Side-chain replacements in a minibinder against a VRR-NUC domain protein

The surface covered by this binder, on a VRR-NUC domain-containing protein from Hyphomicrobiales, comprised largely hydrophobic strands, the adjoining loops, and helical segments carrying both nonpolar and acidic side chains. The 63-residue minibinder laid two helices across it.

Target sequence: MKQQKKKQVHHEDIVQGAVINHLRYRRKPGVTFFAVPNGGFRSKHEAAIMKSLGVRAGVPDIILIANGHTYGLELKREKGGRTSDAQDAMMAEITAAGGTCAVAAGVDAAVGQLEAWGLIRPTTNFAKG

Starting binder: SPIPGLRRLIQWQEETIRELREARGKVTSDKQRRMLDRYIAAHQQNKAIVERELRKAEAAAAQ

Co-folded model of the target and the binder:
């Protein structure tokens, strides 16, 4: 029904939506998170306009905060995704200030990273209700 | 200490909002102004979240 439109949607948007859903349902108490509106999150057209106007992108797609600790999670599609120099520089700044950053290619990698950081509950505890 | 990281994030959010406001002042299209207003508001909402986390971290450090 809407499959043709979904096939045309940028893969990173799909990854971000799925990761946000995992966070909404699985985040541990006290974990705060938000998606960063980088212009490319919802529209390549809007990202191009913002870039032409000098608005820089580079902050990871999702910021999480737990017990004051800052986590940055940059989401990429499973193939062909690369970080830009601006993204690398911003992740280095967050890390130098005592935060933690990672790049995750695809939903499974992103969810695994969130689990490894201890920010979401494992699915095995929620398989039966 | 978690405080330097939260402050750096707030500084980045302030810089981004400043850039968006400058861009807003340069455009003549109402459509582009509304788009930039949406991004400014989203960054302001995110900044408020980080500011609350900073206040919590500061209160914990003062104890």
């Amino acid at each position: 029904m809407k499959q043709q439109k979904k096939k045309q949607v940028h893969h990173e948007d799909i990854v971000q939506g799925a990761v946000i859903n995992h966070l909404r349902y699985r985040r541990k108490p006290g974990v705060t998170f938000f998606a960063v509106p980088n212009g490319g999150f919802r529209s390549k057209h809007e990202a191009a306009i913002m870039k032409s106007l000098g608005v820089r992108a580079g902050v990871p797609d999702i910021i999480l905060i737990a017990n004051g600790h800052t986590y940055g999670l940059e989401l990429k599609r499973e193939k062909g995704g690369r970080t830009s120099d601006a993204q690398d520089a911003m992740m280095a700044e967050i890390t130098a200030a005592g935060g933690t950053c990672a790049v995750a290619a695809g939903v499974d990698a992103a969810v695994g990273q969130l689990e490894a950081w201890g920010l979401i509950r494992p699915t095995t505890n929620f398989a039966k209700g | 200490s978690p405080i330097p990281g939260l402050r750096r994030l707030i500084q980045w959010q302030e810089e981004t909002i400043r850039e968006l406001r400058e861009a807003r002042g340069k455009v003549t299209s109402d459509k582009q102004r509304r788009m930039l207003d949406r991004y400014i508001a989203a960054h302001q909402q995110n900044k408020a979240i980080v500011e609350r986390e900073l206040r919590k971290a500061e209160a914990a450090a003062a104890q």

All structures and changes in binding were computed, and none was checked by experiment. Each trial was built on the baseline, meaning the best design up to that point. Residues belong to the binder unless assigned to the target.

1. The first trial was G5->A + E19->Q, both in helix 1. G5 made a backbone hydrogen bond with target A97, while E19 formed a salt bridge with target R56 and hydrogen-bonded to its backbone. Swapping in the pair gave a stronger predicted binder, which became the baseline. Both hydrogen bonds survived, A5 and P4 now rested against target A97, and Q19 exchanged the salt bridge for contact with target V55. Closer packing probably outweighed the lost charge pair, though neither replacement can be credited separately.

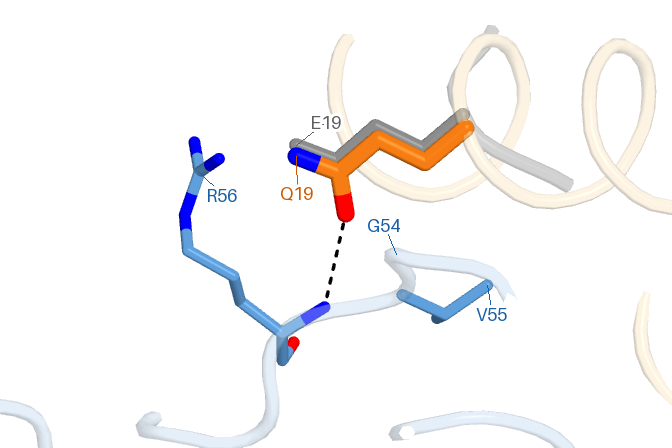
E19->Q beside target G54, V55 and R56, with the old side chain gray, the new one orange and target residues blue. Throughout, dashed lines are the polar contacts of just the one model drawn; some don't hold up in repeat predictions, and the text doesn't count them.

2. Q32->E altered a helix 2 residue that only grazed target I49. Computed binding came out about equal to that of the baseline, which was retained. E32 was just as peripheral, which may explain why the charge was tolerated, although P4 lost contact with target A97 and W12 with target V36.

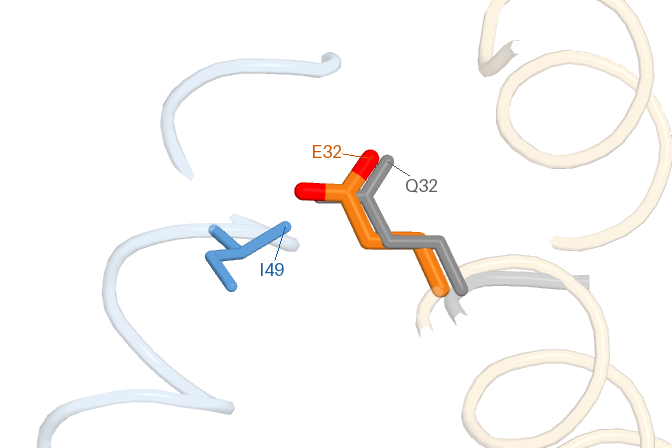
Q32->E beside target I49.

3. Q19->E + H43->A changed two hydrogen-bonding residues. Q19 touched target V55 and bonded to the backbone of target R56, while H43 lay against target P37 and bonded to its backbone. With both replacements, the binder was predicted to bind far less avidly. No reliable pose emerged. Since the starting design had accommodated E19, the loss of the histidine was the likelier cause.

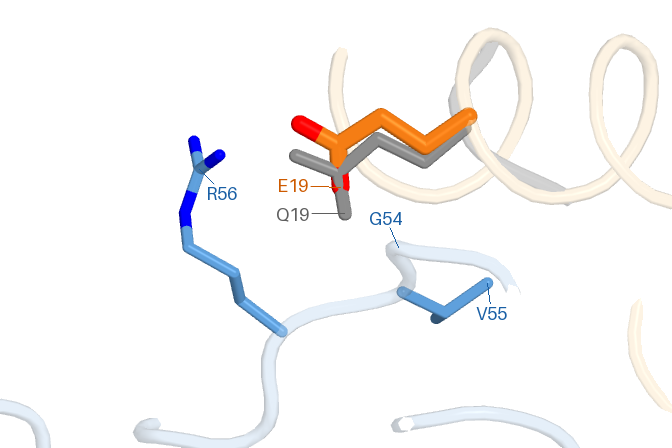
Q19->E, superposed on the baseline pose, with target G54, V55 and R56.

4. L20->F put an aromatic ring where leucine met target M50 and V55. The swap left a weaker binder in the prediction. F20 touched the same two residues, so the contacts offered no explanation, though the rigid ring may have fitted less comfortably.

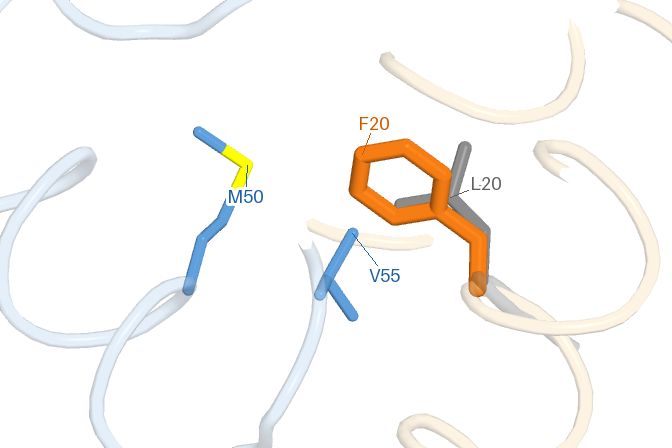
L20->F with target M50 and V55.

5. L6->F enlarged a leucine that sat against target I65, on a strand. Modelled binding came out weaker than for the baseline. F6 still met target I65 and found no new partner, so its extra bulk apparently bought nothing.

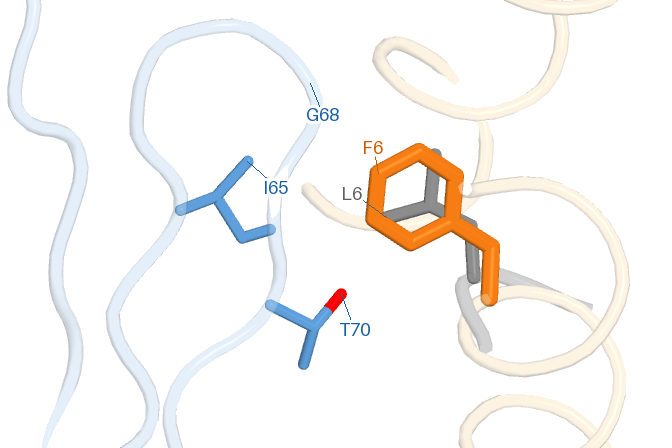
L6->F with target I65, G68 and T70.

6. P4->W + Y39->V involved both helices. P4 touched target A97, while Y39 spanned target P37, G39, E46 and M50 and hydrogen-bonded to that glutamate. This variant was expected to bind less avidly. W4 scarcely reached target A97, V39 kept only target P37 and M50, and H43 lost its hydrogen bond. Valine's short reach and lack of a hydroxyl were plausible causes, but this trial could not separate the two replacements.

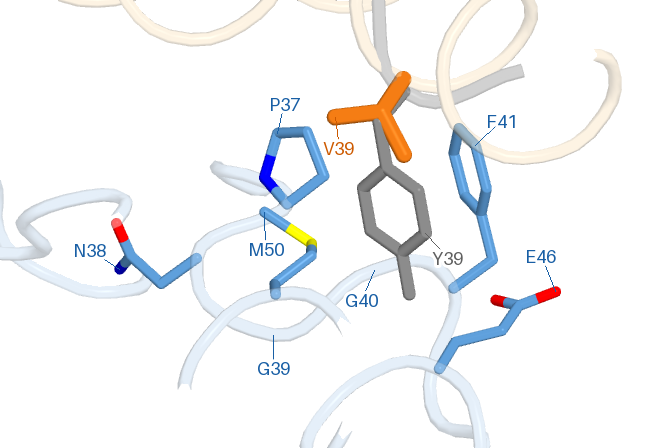
Y39->V with target P37, N38, G39, F41, G40, E46 and M50.

7. M35->R placed a charge where methionine lay along target E46 and I49. Swapping in arginine weakened predicted binding, despite a few new contacts elsewhere. R35 formed a salt bridge with target E46 but left target I49, while R38 lost its own bridge to that glutamate and Y39 slipped off target P37. The new arginine seemed to compete for an acid that already had a partner.

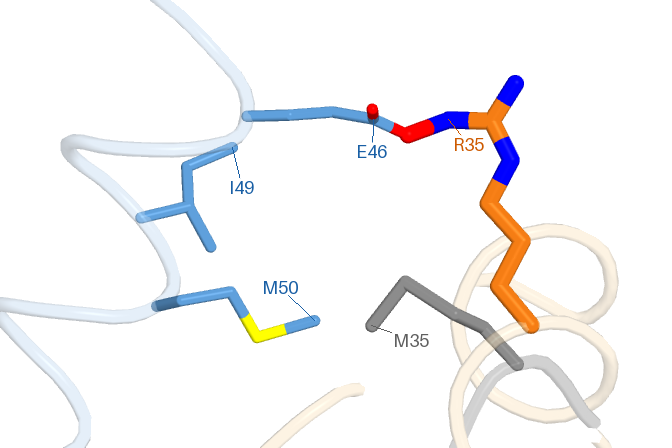
M35->R with target E46, I49 and M50.

8. R38->Y + H43->N replaced the arginine paired with target E46 and the histidine bonded to the backbone of target P37. Computed binding came out far weaker than for the baseline. The binder shifted position, and neither new side chain made a lasting contact. The two original polar interactions may have held helix 2 in register, though their separate shares were unresolved.

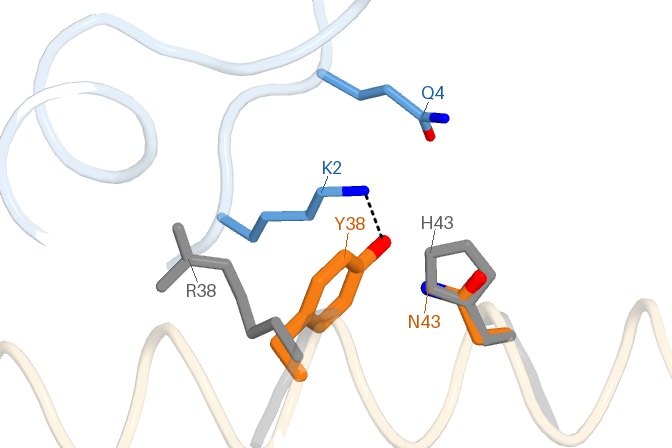
R38->Y + H43->N, with the baseline binder superposed on the variant's pose, and target K2 and Q4.

9. Y39->V was next made alone, at the tyrosine that covered target P37, G39, E46 and M50. The binder was predicted to bind less avidly. V39 touched target P37, F41 and M50 but could not hydrogen-bond to target E46, and both A42's packing and H43's hydrogen bond at target P37 disappeared. The tyrosine therefore appeared to support its neighbours' contacts as well as making its own.

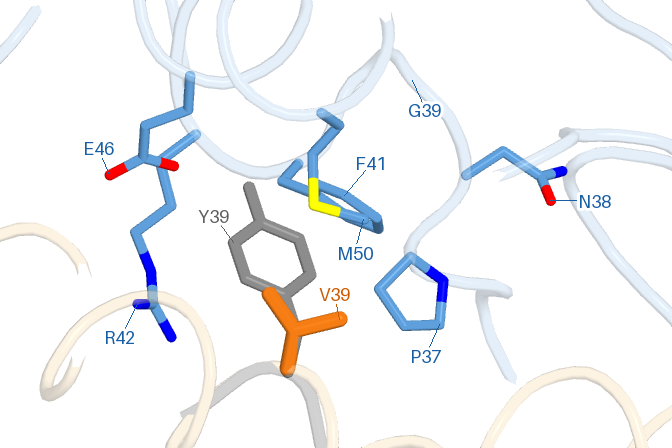
Y39->V with target P37, N38, G39, F41, R42, E46 and M50.

10. W12->R + Q19->R introduced two arginines into helix 1. W12 nestled against target V36, V59 and M90, and Q19 engaged target V55 and R56. The exchange left a far weaker predicted binder, with no dependable pose. Placing a charge on the tryptophan's hydrophobic patch was probably costly, and R19 may also have been repelled by target R56.

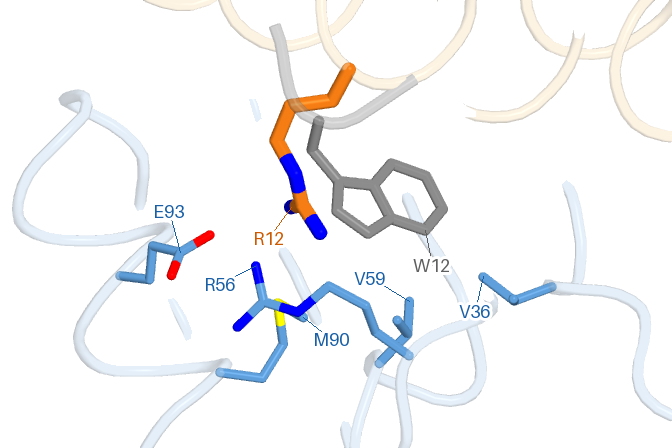
W12->R with target V36, R56, V59, M90 and E93.

11. N46->H changed a helix 2 asparagine that leaned on target F34 and hydrogen-bonded to the backbone of target A35. Predicted binding came out far weaker than for the baseline. The variant could not be placed with confidence. A bond to a strand's backbone demands precise geometry, which the larger histidine ring presumably could not reproduce.

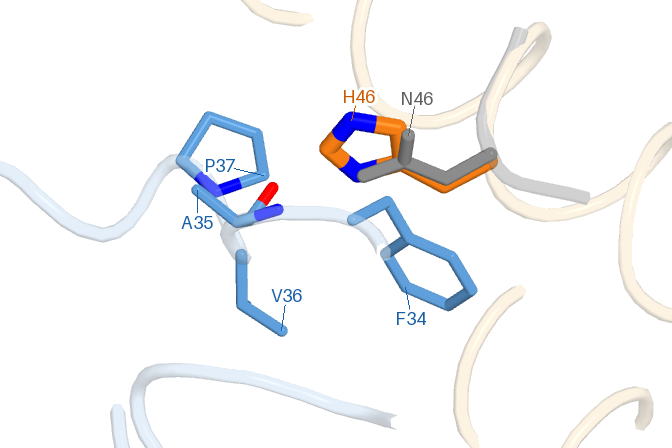
N46->H, superposed on the baseline pose, with target F34, A35, V36 and P37.

12. I3->F altered the N-terminal loop, where isoleucine had no persistent contact with the target. With phenylalanine, the binder was predicted to bind more avidly, and it became the baseline. F3 only brushed target G68, L6 took over from P2 in packing against that glycine, and E53 added packing with target T32. The benefit may have been indirect, since the ring's own contact hardly accounted for it.

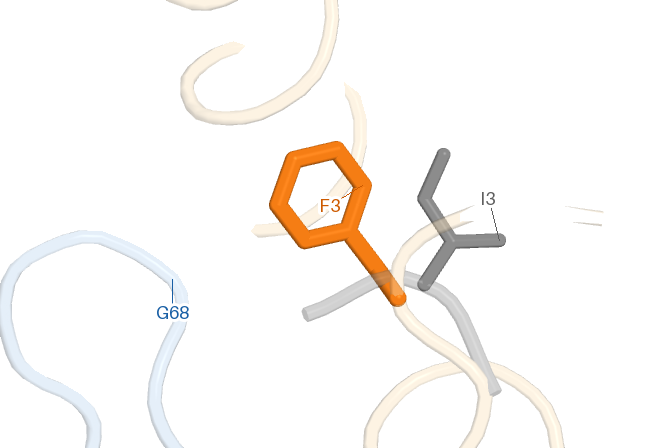
I3->F beside target G68.

13. L36->M + A42->L modified helix 2, where L36 skimmed target M50 and L53 and A42 rested on target P37. Swapping them in left an about equally good binder by prediction, and the baseline stood. M36 lightly touched target I49, M50 and L53, and L42 still met target P37. Both sites seemed to have room for a different nonpolar side chain.

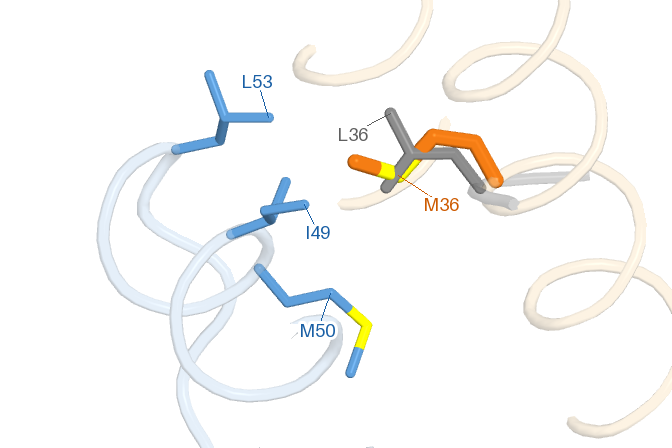
L36->M with target I49, M50 and L53.

14. L9->R + E53->S changed two residues facing the target's strands. L9 contacted target I63, while E53 lay against target T32 and I65 and hydrogen-bonded to the threonine. Modelled binding came out far weaker than for the baseline, and no trustworthy pose was found. Burying arginine among hydrophobic residues could have been responsible, as could serine's shorter reach.

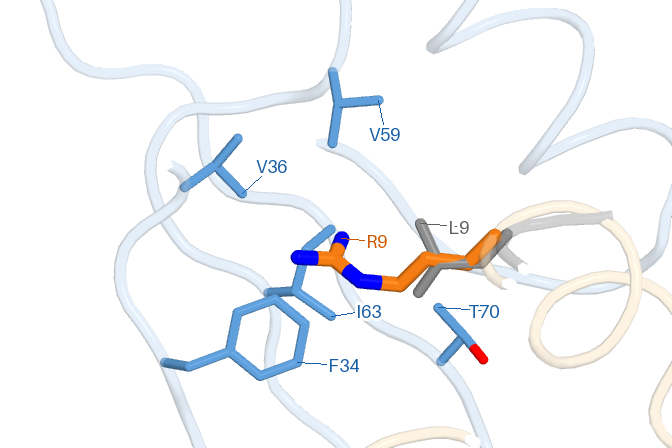
L9->R, superposed on the baseline pose, with target F34, V36, V59, I63 and T70.

15. L20->I + A57->R replaced a leucine touching target V55 and an alanine just within reach of target G68. The resulting binder was expected to bind less avidly. I20 kept target V55 and R57 reached target N67 and G68, but L6 lost its packing with target G68 and E53 with target T32. The arginine may have displaced better contacts, or the branched isoleucine may have suited the helix less well.

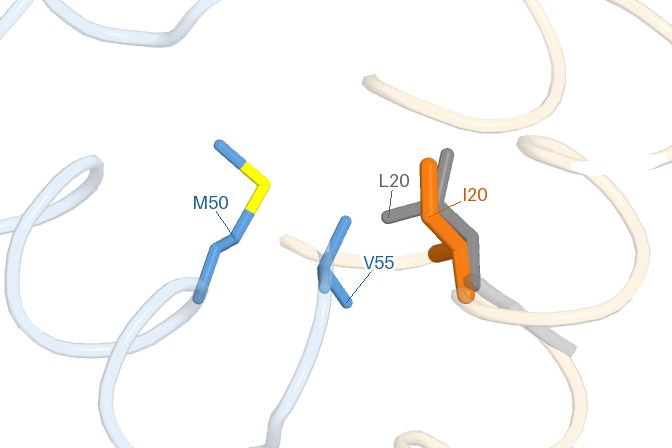
L20->I with target M50 and V55.

16. Q19->F + K26->L made helix 1 more hydrophobic. Q19 met target V55 and the backbone of target R56, and K26 grazed target L53. Swapping in the pair weakened predicted binding. F19 lay against target R56 without either of glutamine's interactions, L26 stayed marginal, and Y39 traded target G39 for target F41. A poor fit of the ring at position 19 was one possible cause.

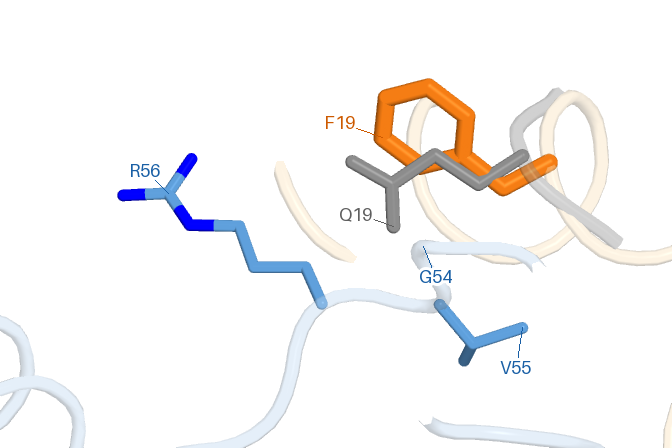
Q19->F with target G54, V55 and R56.

17. L6->M + Q19->M put methionines where L6 touched target I65 and G68 and Q19 engaged target V55 and R56. Computed binding came out about level with the baseline, which was kept. M6 retained both partners, and M19 held target V55 without the hydrogen bond, while F3 settled against target G68 and V50 against target I65. That bond was apparently dispensable, or the added packing made up for it.

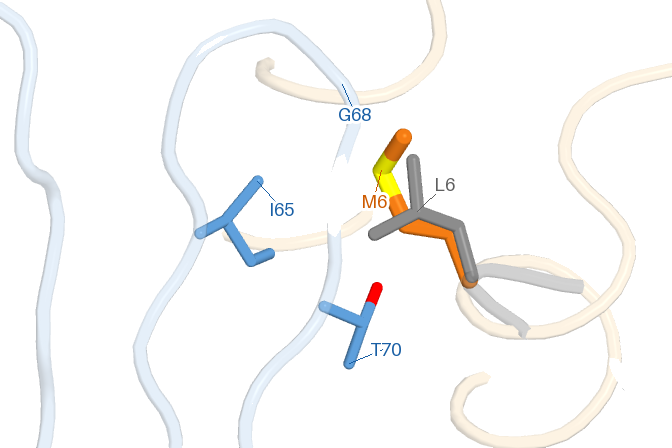
L6->M with target I65, G68 and T70.

The best design came from trial 12 and carried I3->F + G5->A + E19->Q. It was predicted to bind far more strongly than the starting design, and its interface was modelled with confidence.

Final binder: SPFPALRRLIQWQEETIRQLREARGKVTSDKQRRMLDRYIAAHQQNKAIVERELRKAEAAAAQ

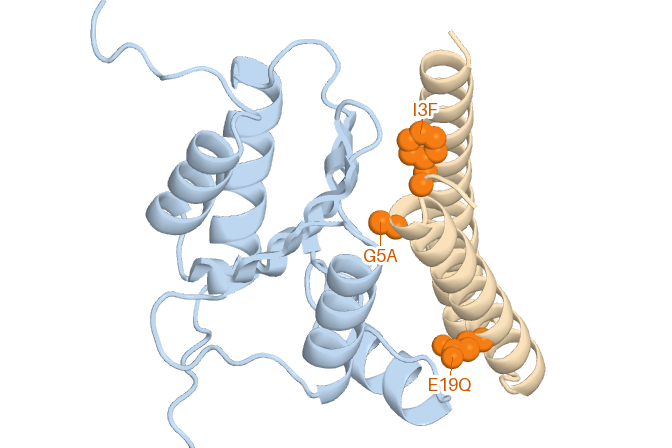
The final complex, with the target pale blue, the binder pale orange and the side chains of F3, A5 and Q19 as orange spheres.

Overall, the predictions favored a hydrophobic face located by a few precise polar contacts. On helix 1, that meant a flexible aliphatic residue at position 6 against target I65, L9 against target I63, W12 over target V36, V59 and M90, and L20 against target V55. They also favored phenylalanine at position 3, and alanine at 5 together with an uncharged, flexible side chain at 19. On helix 2, they favored nonpolar M35, R38 and Y39 engaging target E46, and H43 and N46 bonding to the backbone of target P37 and A35, respectively. Positions 32, 36 and 42 tolerated the replacements tried.

Single replacements argued against phenylalanine at 6 or 20, arginine at 35, valine at 39 and especially histidine at 46. Paired replacements, less conclusively, argued against putting a charge at 9 or 12 or giving up H43. An extra contact or salt bridge did not improve predicted binding merely by forming, and had to be weighed against the interactions it displaced.